# Fitting a helical minibinder to ribosomal protein uS8

How can a helix grip a surface that is oily in one place and charged right beside it? That is the problem posed by this site on the bacterial small ribosomal subunit protein uS8, where strands and loops mix valines, leucines and a proline with lysines and aspartates. A binder has to cover the nonpolar groups while accommodating the charges and exposed backbone.

The target sequence: MAMTDTIADMLTRIRNASKAQLPVVDIPASNLKREIARVLQEKGFIKKFVVVDDGKQGVLKILLRYTKGASAIQGIQRVSTPGLRHYVDVAKLPRVRNGLGYAIISTSKGVMTDHEAREQKVGGEVLAKVW

The starting binder, a 68-residue minibinder: SEEEEIEREIRKFKQKLADRREYLRLLIEYNREEPSPGIEKAIRRQRRNIRRMKRRIRAKEAELAALQ

Backbone model:
């Protein structure tokens, strides 16, 4: 079941690496995972990411961010899954930690945060929440 | 053509090399800020990978030159 939800696998790998205080986490690459990593980087949850060739789809290398030993990611949670998709329109875009965290939304205009989706007045699939 | 295919392969390998160099740069920057044996090991591994990739590109460039 975990292999059918590759985004949940990504989030689990990030969570496990953060708990272990590892500087880098390796994730099998995909366009959607790259876009999620971009959002995480833009909002300060990870330091950097890059995709490197491995002879297959590539490896997404994520350099994790820590401040005084604490992970910049306090929590990260899968929302929409293959077994139960979670779509919202603009009026129902979630708020995370009363605006201090983010929901990562897949929209017709690209992958973005709930804040950006409100600004652009688009809804979409709620992939994950991060705080 | 064979020449065009080899040229396309060289461009692909050069892009892969560029991506690896960026990863190496990020590792070095990270290690400067928060040194660790794990990052140092990763840096050494990437330097070896980059040397190998450069040799592969040079071999392909020589193959192309032989066709021209």
């Amino acid at each position: 079941m975990a292999m059918t939800d590759t985004i949940a696998d990504m989030l689990t790998r990030i969570r496990n690496a953060s708990k272990a205080q590892l500087p880098v986490v390796d994730i099998p690459a995909s366009n959607l995972k790259r876009e999620i990593a971009r959002v995480l980087q833009e909002k300060g949850f990870i330091k950097k990411f890059v995709v490197v060739d491995d002879g297959k789809q590539g490896v997404l290398k994520i350099l994790l961010r820590y401040t005084k030993g604490a992970s910049a990611i306090q929590g990260i949670q899968r929302v929409s899954t293959p077994g139960l998709r979670h779509y919202v329109d603009v009026a129902k875009l979630p708020r995370v930690r009363n605006g201090l965290g983010y929901a990562i939304i897949s929209t017709s205009k690209g992958v973005m945060t709930d804040h950006e989706a409100r600004e652009q007045k688009v809804g979409g699939e709620v992939l994950a929440k991060v705080w | 053509s064979e020449e065009e295919e080899i040229e396309r392969e060289i461009r692909k390998f050069k892009q892969k090399l560029a991506d690896r160099r960026e990863y190496l740069r990020l590792l070095i920057e990270y290690n400067r800020e928060e040194p660790s044996p794990g990052i140092e090991k990763a840096i050494r591994r990437q330097r070896r990978n980059i040397r190998r990739m450069k040799r592969r590109i040079r071999a392909k460039e020589a193959e192309l030159a032989a066709l021209q």

Every structure and outcome here is a model's prediction, plausible but not verified by measurement. Each mutant is made from, and compared with, the best design so far, called the parent.

## p.Tyr30Asp

Q: Does predicted binding go up, go down or stay flat with p.Tyr30Asp?

A: Down. Tyr30, on the binder's first helix, rests against target Pro23, Lys47 and Leu63 and hydrogen-bonds to the backbone of Leu64. With aspartate, the model cannot place the binder reliably. A short, charged side chain probably supplies neither the ring's surface nor its reach. The starting design remains the parent.

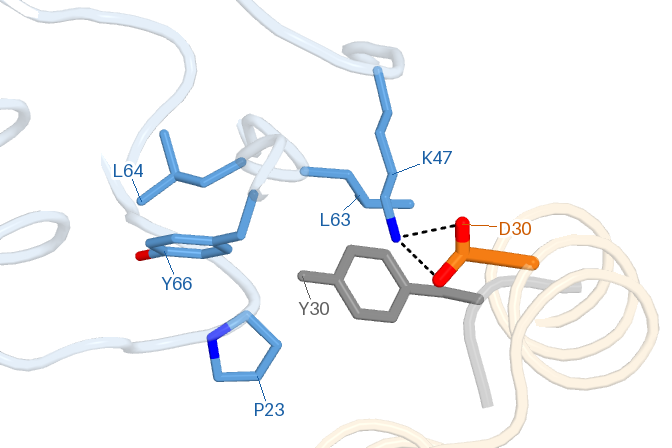
The binder's p.Tyr30Asp, old side chain gray and new one orange, with target Pro23, Lys47, Leu63, Leu64 and Tyr66 in blue. Only one of the repeated predictions is pictured each time, with dashes for its possible hydrogen bonds; the description keeps to bonds found in a majority of the models.

## p.Lys16Met

Q: Would p.Lys16Met be expected to outcompete the parent for the target?

A: Yes, plausibly. Lys16, on the first helix, lies against target Asp53 and forms a salt bridge with it. Methionine gives up the bridge but touches both Asp53 and Asp54. Binder Asp19 also gains contact with target Val52 and a hydrogen bond to the Asp53 backbone, though this brings like charges together. A closer fit along the loop seems to outweigh the lost charge pair. This mutant becomes the parent.

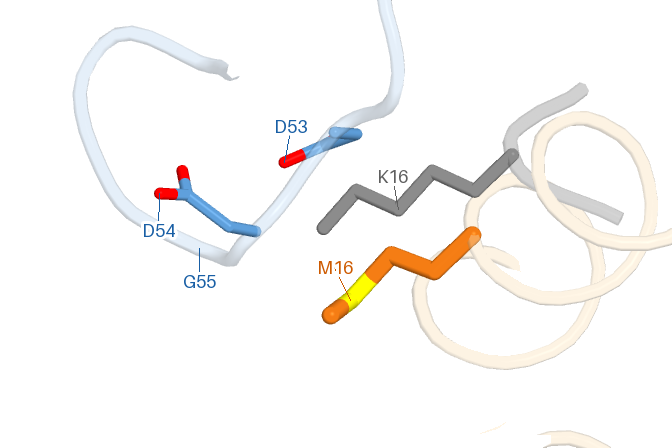
The binder's p.Lys16Met beside target Asp53, Asp54 and Gly55.

## p.Lys12Met

Q: Should someone ordering p.Lys12Met expect better or worse binding than the parent's?

A: Worse, by prediction. Neither residue at this first-helix position keeps contact with the target. Elsewhere, binder Glu34 gains a salt bridge to target Lys47, while binder Arg20 loses its hydrogen bond to the Asp53 backbone. These shifts do not clearly explain the decline, and Lys12 stays.

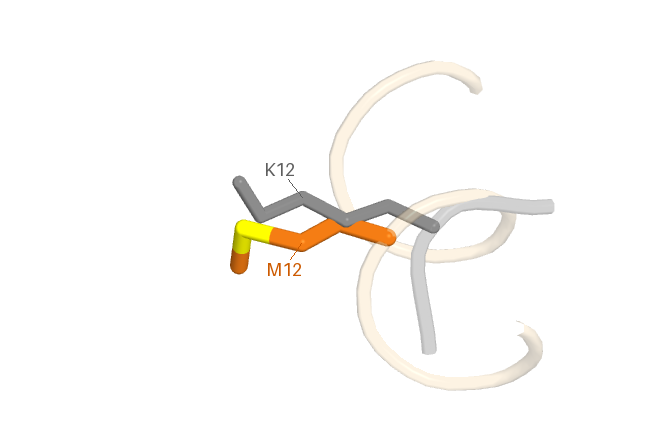
The binder's p.Lys12Met, with no target residue near enough to draw.

## p.Tyr30Lys

Q: Is p.Tyr30Lys a help, a hindrance or neither for modelled binding?

A: A major hindrance. The tyrosine's contacts with target Pro23, Lys47, Leu63 and Leu64 give way to an uncertain binding arrangement. Lysine is long, but it has no flat face and would bring positive charge near target Lys47. Since both charges fare poorly here, losing tyrosine itself is the likelier common cause. The parent stands.

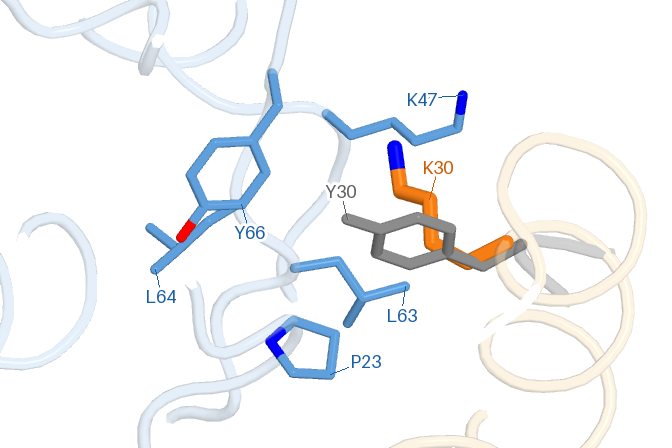
The binder's p.Tyr30Lys, overlaid on the parent's pose, with target Pro23, Lys47, Leu63 and Leu64.

## p.Leu27Ser

Q: What affinity change is expected for p.Leu27Ser?

A: A large decrease. Leu27, on the first helix, only grazes target Val24, yet with serine no dependable complex emerges. So faint a contact hardly explains the loss. Leucine may instead support the binder's own helix packing, which a small polar residue would do poorly. Leu27 is retained.

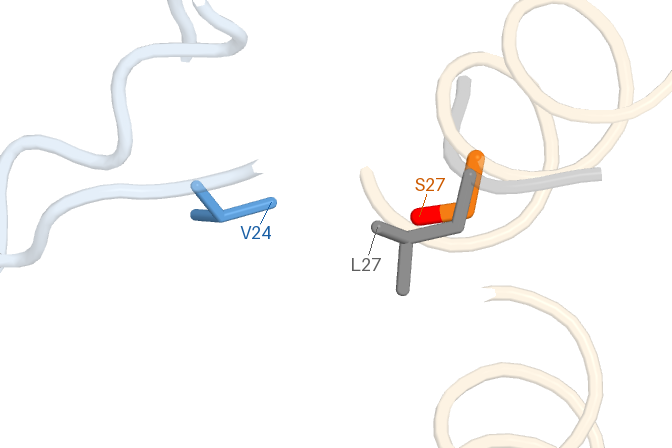
The binder's p.Leu27Ser near target Val24.

## p.Arg20Gln + p.Leu26Asn + p.Tyr30Trp

Q: Up, down or flat: where does p.Arg20Gln + p.Leu26Asn + p.Tyr30Trp take predicted binding?

A: Far down. On the parent's first helix, Arg20 meets target Val52 and the Asp53 backbone, Leu26 covers target Lys48 and Val50, and Tyr30 reaches target Leu64. The mutant has no well-defined placement. Asparagine removes nonpolar surface, glutamine shortens the reach and tryptophan adds bulk, but their effects cannot be separated. None is carried forward.

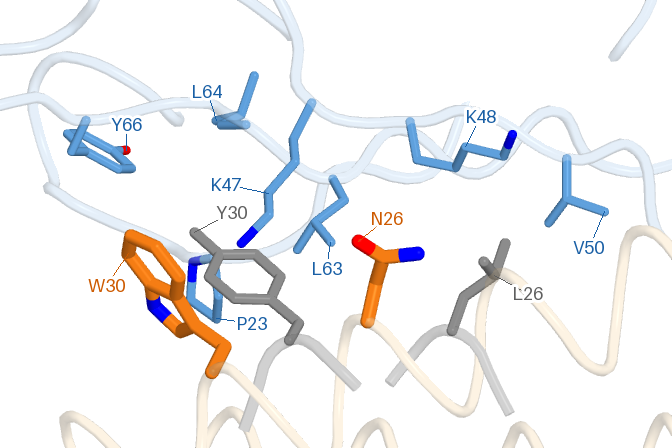
The binder's p.Tyr30Trp and p.Leu26Asn with target Pro23, Lys47, Lys48, Val50, Leu63 and Leu64.

## p.Leu26Phe

Q: Would p.Leu26Phe beat the parent in a modelled competition for the target?

A: No, it would plausibly lose by a wide margin. Leu26 sits against target Lys48 and Val50, whereas phenylalanine leaves the docking unresolved. Both side chains are hydrophobic, so shape probably matters: a rigid ring may not fit where branched leucine does. The parent keeps leucine.

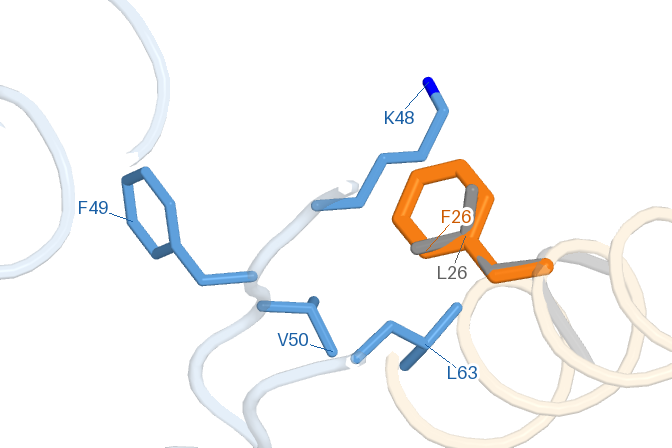
The binder's p.Leu26Phe with target Lys48, Phe49, Val50 and Leu63.

## p.Asp19Asn + p.Leu27Met + p.Tyr30Phe

Q: Before ordering p.Asp19Asn + p.Leu27Met + p.Tyr30Phe, should I expect it to bind better or worse?

A: Much worse, the model suggests, and it finds no convincing complex. Asparagine removes binder Asp19's charge beside target Asp53, methionine reshapes the residue near target Val24, and phenylalanine lacks the hydroxyl that presumably bonds to the target's Leu64 backbone. Each change looks conservative, and none can be blamed individually. The parent is unchanged.

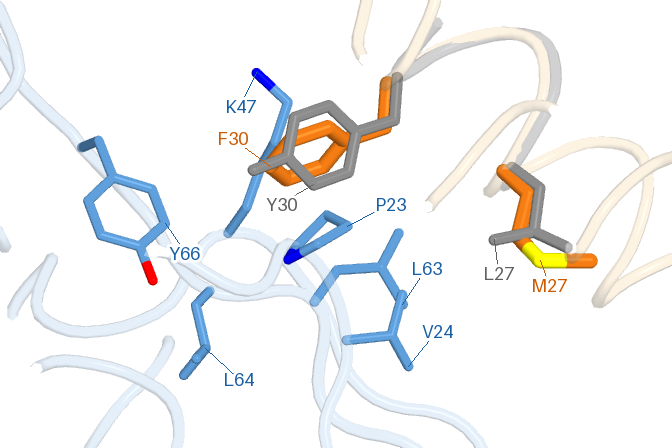
The binder's p.Tyr30Phe and p.Leu27Met, overlaid on the parent's pose, with target Pro23, Val24, Leu63 and Leu64.

## p.Met16Phe + p.Tyr30Phe + p.Ile39Thr

Q: What is the computed verdict on p.Met16Phe + p.Tyr30Phe + p.Ile39Thr: help, hindrance or neither?

A: A severe hindrance. In the parent, Met16 lies along target Asp53 and Asp54, Tyr30 bonds to target Leu64, and second-helix Ile39 leans on target Pro23. The mutant cannot be positioned with confidence. Both mutants containing Phe30 fare badly, which suggests a role for the hydroxyl, but neither isolates it. All three mutations are dropped.

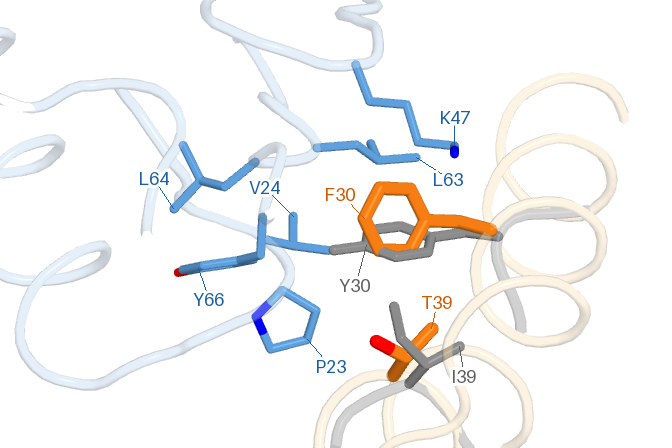
The binder's p.Tyr30Phe and p.Ile39Thr, overlaid on the parent's pose, with target Pro23, Val24, Lys47 and Leu64.

## p.Leu27Asn

Q: How is affinity expected to change with p.Leu27Asn?

A: It falls steeply. Leucine's light touch on target Val24 again gives way to an unsettled complex. Asparagine is closer to leucine in size than serine is, so nonpolar character or helix-forming tendency may be what both replacements lack. Leu27 stays.

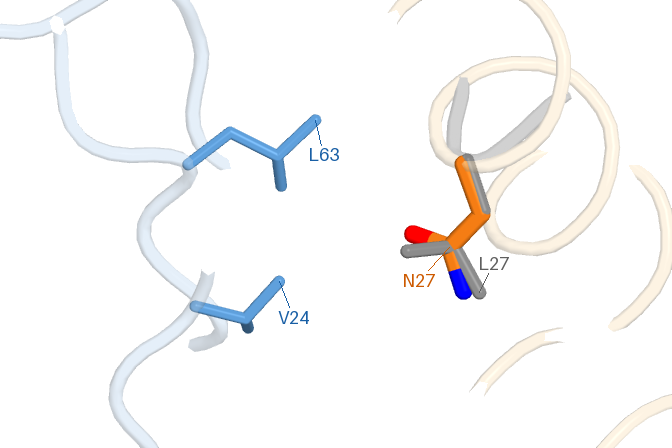
The binder's p.Leu27Asn, overlaid on the parent's pose, near target Val24 and Leu63.

## p.Asp19Thr

Q: Does p.Asp19Thr move predicted binding up, down or not at all?

A: Far up. First-helix Asp19 touches target Val52 and hydrogen-bonds to the Asp53 backbone, but sits near that residue's negative charge. Threonine keeps both interactions and also nestles against Asp53. Binder Met16 now reaches target Gly55, although binder Arg20 loses its backbone bond. Removing repulsion while preserving the hydrogen bond at position 19 probably explains the gain. This is the new parent.

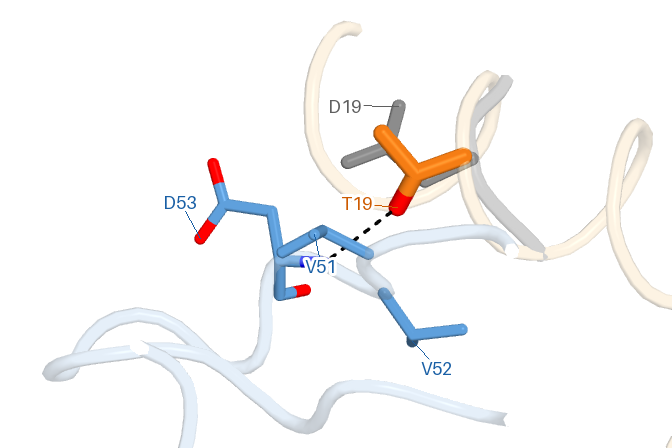
The binder's p.Asp19Thr with target Val51, Val52 and Asp53.

## p.Gln15Arg

Q: Is p.Gln15Arg predicted to outcompete the parent?

A: Plausibly not; they look evenly matched. Neither glutamine nor arginine at this first-helix position holds any contact with the target, so the added charge apparently finds no partner. Gln15 remains.

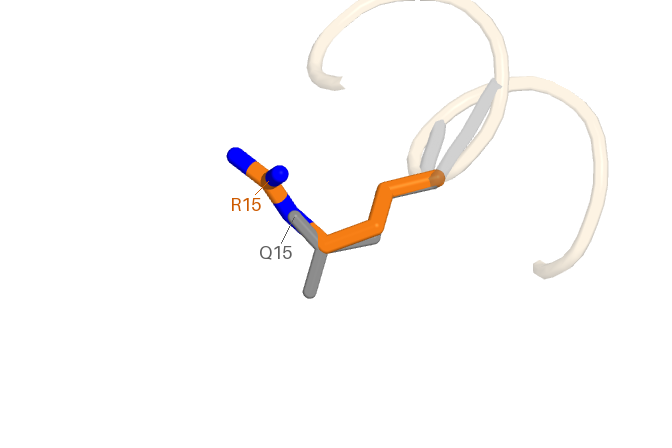
The binder's p.Gln15Arg, with no target residue within drawing range.

## p.Ser36Asn

Q: If I order p.Ser36Asn, is it predicted to bind better or worse?

A: Neither; it is about the same. Ser36, in the loop between the binder's helices, has no lasting target contact. Asparagine just brushes target Pro23, while binder Tyr23 loses touch with target Val24. These changes seem too marginal to matter, and the parent stays.

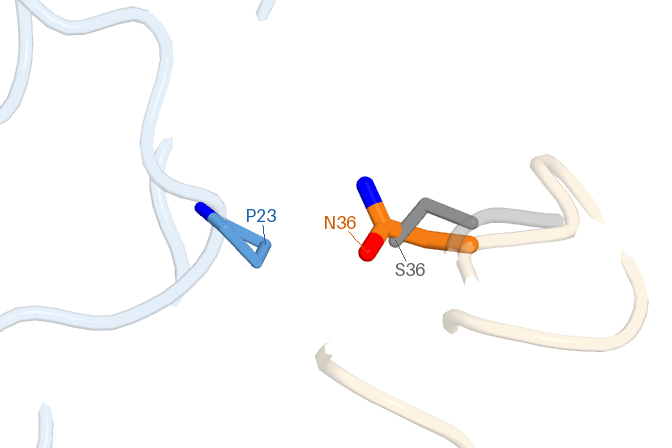
The binder's p.Ser36Asn near target Pro23.

## p.Tyr30Lys in the Thr19 parent

Q: With Thr19 present, does p.Tyr30Lys help modelled binding, hinder it or do neither?

A: It hinders it greatly. In this parent Tyr30 presses on target Leu63 and bonds to the Leu64 backbone, and lysine once more leaves no trustworthy placement. The improvement around position 19 apparently cannot substitute for this anchor. Tyr30 is kept.

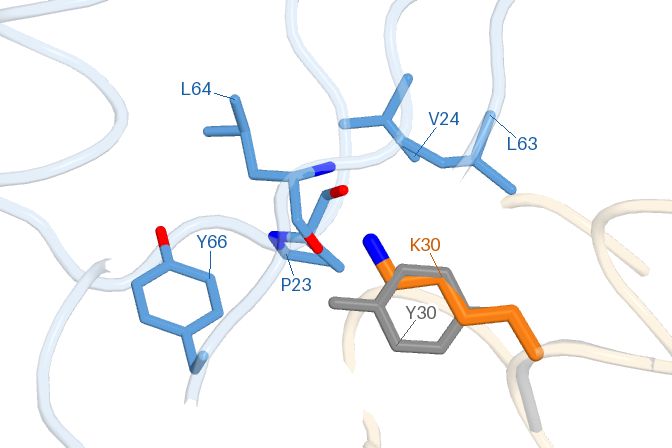
The binder's p.Tyr30Lys, overlaid on the parent's pose, with target Pro23, Val24, Leu63 and Leu64.

## p.Glu33Arg

Q: What is the expected effect of p.Glu33Arg on affinity?

A: A decrease. Glu33, late in the first helix, forms a salt bridge with target Lys47; arginine makes no stable contact. Binder Tyr30 loses its bond to target Leu64, binder Tyr23 leaves target Val24, and binder Arg20 approaches the like-charged target Lys61. New contacts from binder Leu26 to target Leu63 and from Tyr30 to target Lys48 do not compensate. Reversing the charge seems to unsettle the neighborhood, and Glu33 stays.

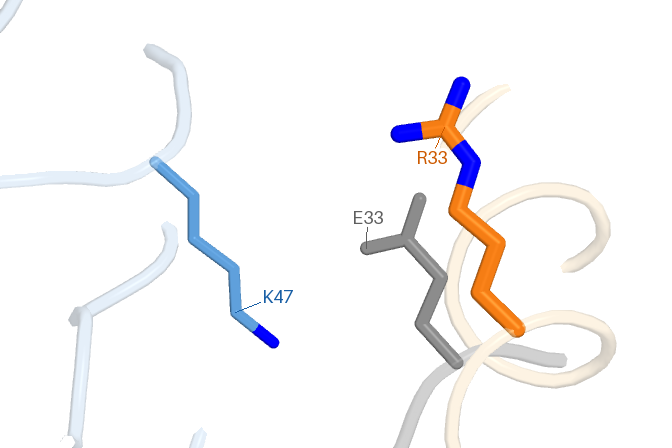
The binder's p.Glu33Arg beside target Lys47.

## p.Glu22Val

Q: Is predicted binding up, down or flat for p.Glu22Val?

A: Flat. Glutamate and valine at this first-helix position both lie against target Val50. Glutamate's carbon stem may already provide what this contact needs, leaving little for a hydrophobic residue to add. The parent keeps Glu22.

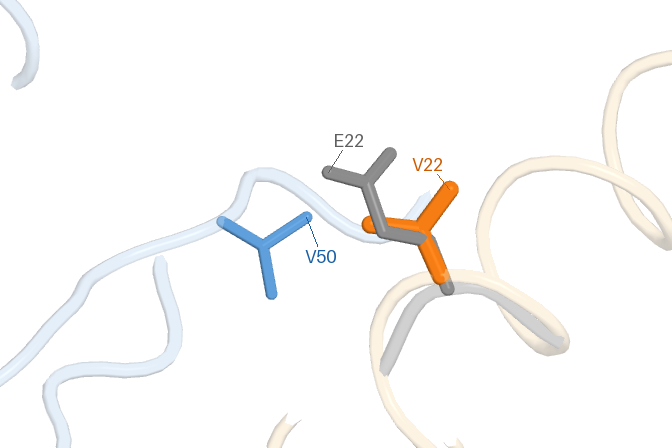
The binder's p.Glu22Val against target Val50.

## p.Tyr23Trp

Q: Would p.Tyr23Trp be expected to win the target from the parent?

A: No, it would plausibly lose heavily. First-helix Tyr23 spans target Val24, Val50, Val52 and Lys61. Tryptophan keeps all of these and adds Leu63, so the contacts alone do not explain the drop. The larger ring may fit awkwardly, and touching more residues need not mean fitting better. Tyr23 is retained.

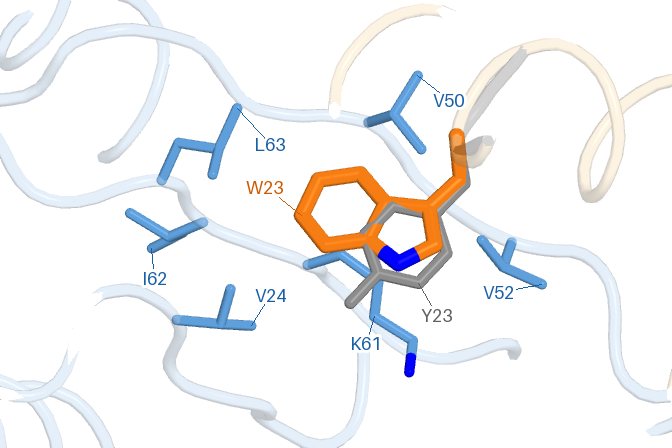
The binder's p.Tyr23Trp with target Val24, Val50, Val52, Lys61 and Leu63.

## p.Ile10Val + p.Arg20Trp + p.Gly38Met

Q: Would an order for p.Ile10Val + p.Arg20Trp + p.Gly38Met bring better or worse predicted binding?

A: Better. Binder position 10 stays clear of the target. Trp20 lies on target Val52, as arginine does, and restores the hydrogen bond to the Asp53 backbone. On the second helix, Gly38 scarcely reaches target Pro23, whereas methionine covers both Leu22 and Pro23. Binder Leu26 gains target Leu63, while binder Tyr23 loses Val24. The added nonpolar coverage and restored bond are plausible causes, but no single mutation can be credited. All three are carried forward.

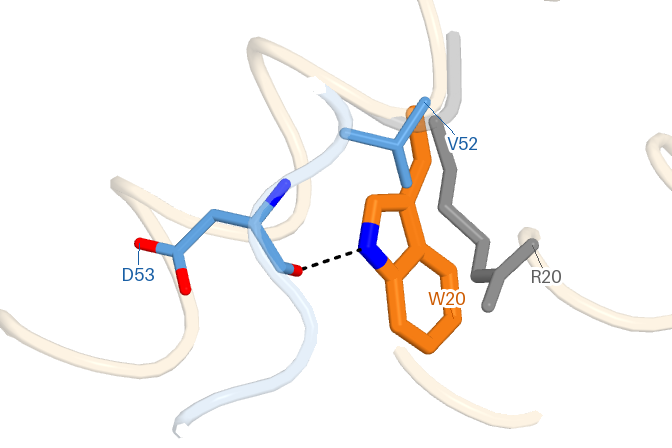
The binder's p.Arg20Trp with target Val52 and Asp53.

## The resulting design

The best design overall carries p.Ile10Val + p.Lys16Met + p.Asp19Thr + p.Arg20Trp + p.Gly38Met. It is predicted to bind far better than the starting binder, with a confidently modelled interface.

Its sequence: SEEEEIEREVRKFKQMLATWREYLRLLIEYNREEPSPMIEKAIRRQRRNIRRMKRRIRAKEAELAALQ

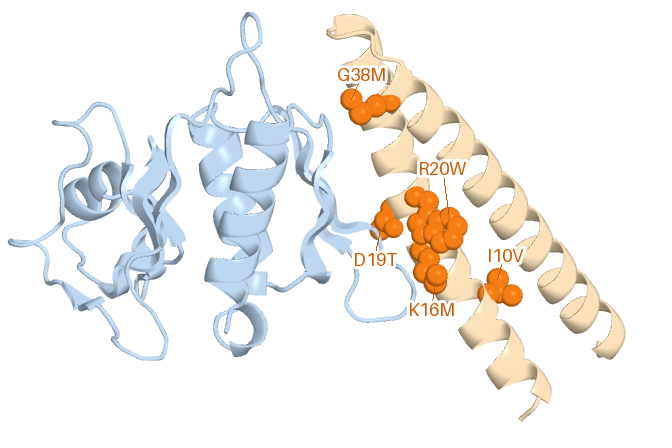
The whole final complex, target pale blue and binder pale orange, with side chains that differ from the start as orange spheres.

## What this target wants

The predictions favor a first helix with closely fitted side chains over the target's strands. Binder Tyr23 covers target Val50, Val52 and Lys61, and binder Leu26 covers Lys48, Val50 and Leu63; larger rings fare badly at both positions. Binder Tyr30 combines a ring against target Pro23, Lys47 and Leu63 with a hydrogen bond to the Leu64 backbone. Binder position 27 favors leucine despite its slight contact, and position 33 favors an acid facing target Lys47.

At the target's Asp53 loop, the predictions favor uncharged binder residues: flexible Met16 and small, hydrogen-bonding Thr19. Binder Trp20 at this loop and Met38 over target Leu22 and Pro23 belong to the best design, though they are supported only as part of a combined change. Binder Ile39 also rests on Pro23, and the substitutions tried at binder positions 15, 22 and 36 make little difference.

The modelled results argue against negative charge at binder position 19, either charge at 30, positive charge at 33, small polar residues at 27, and extra bulk at 23 or 26.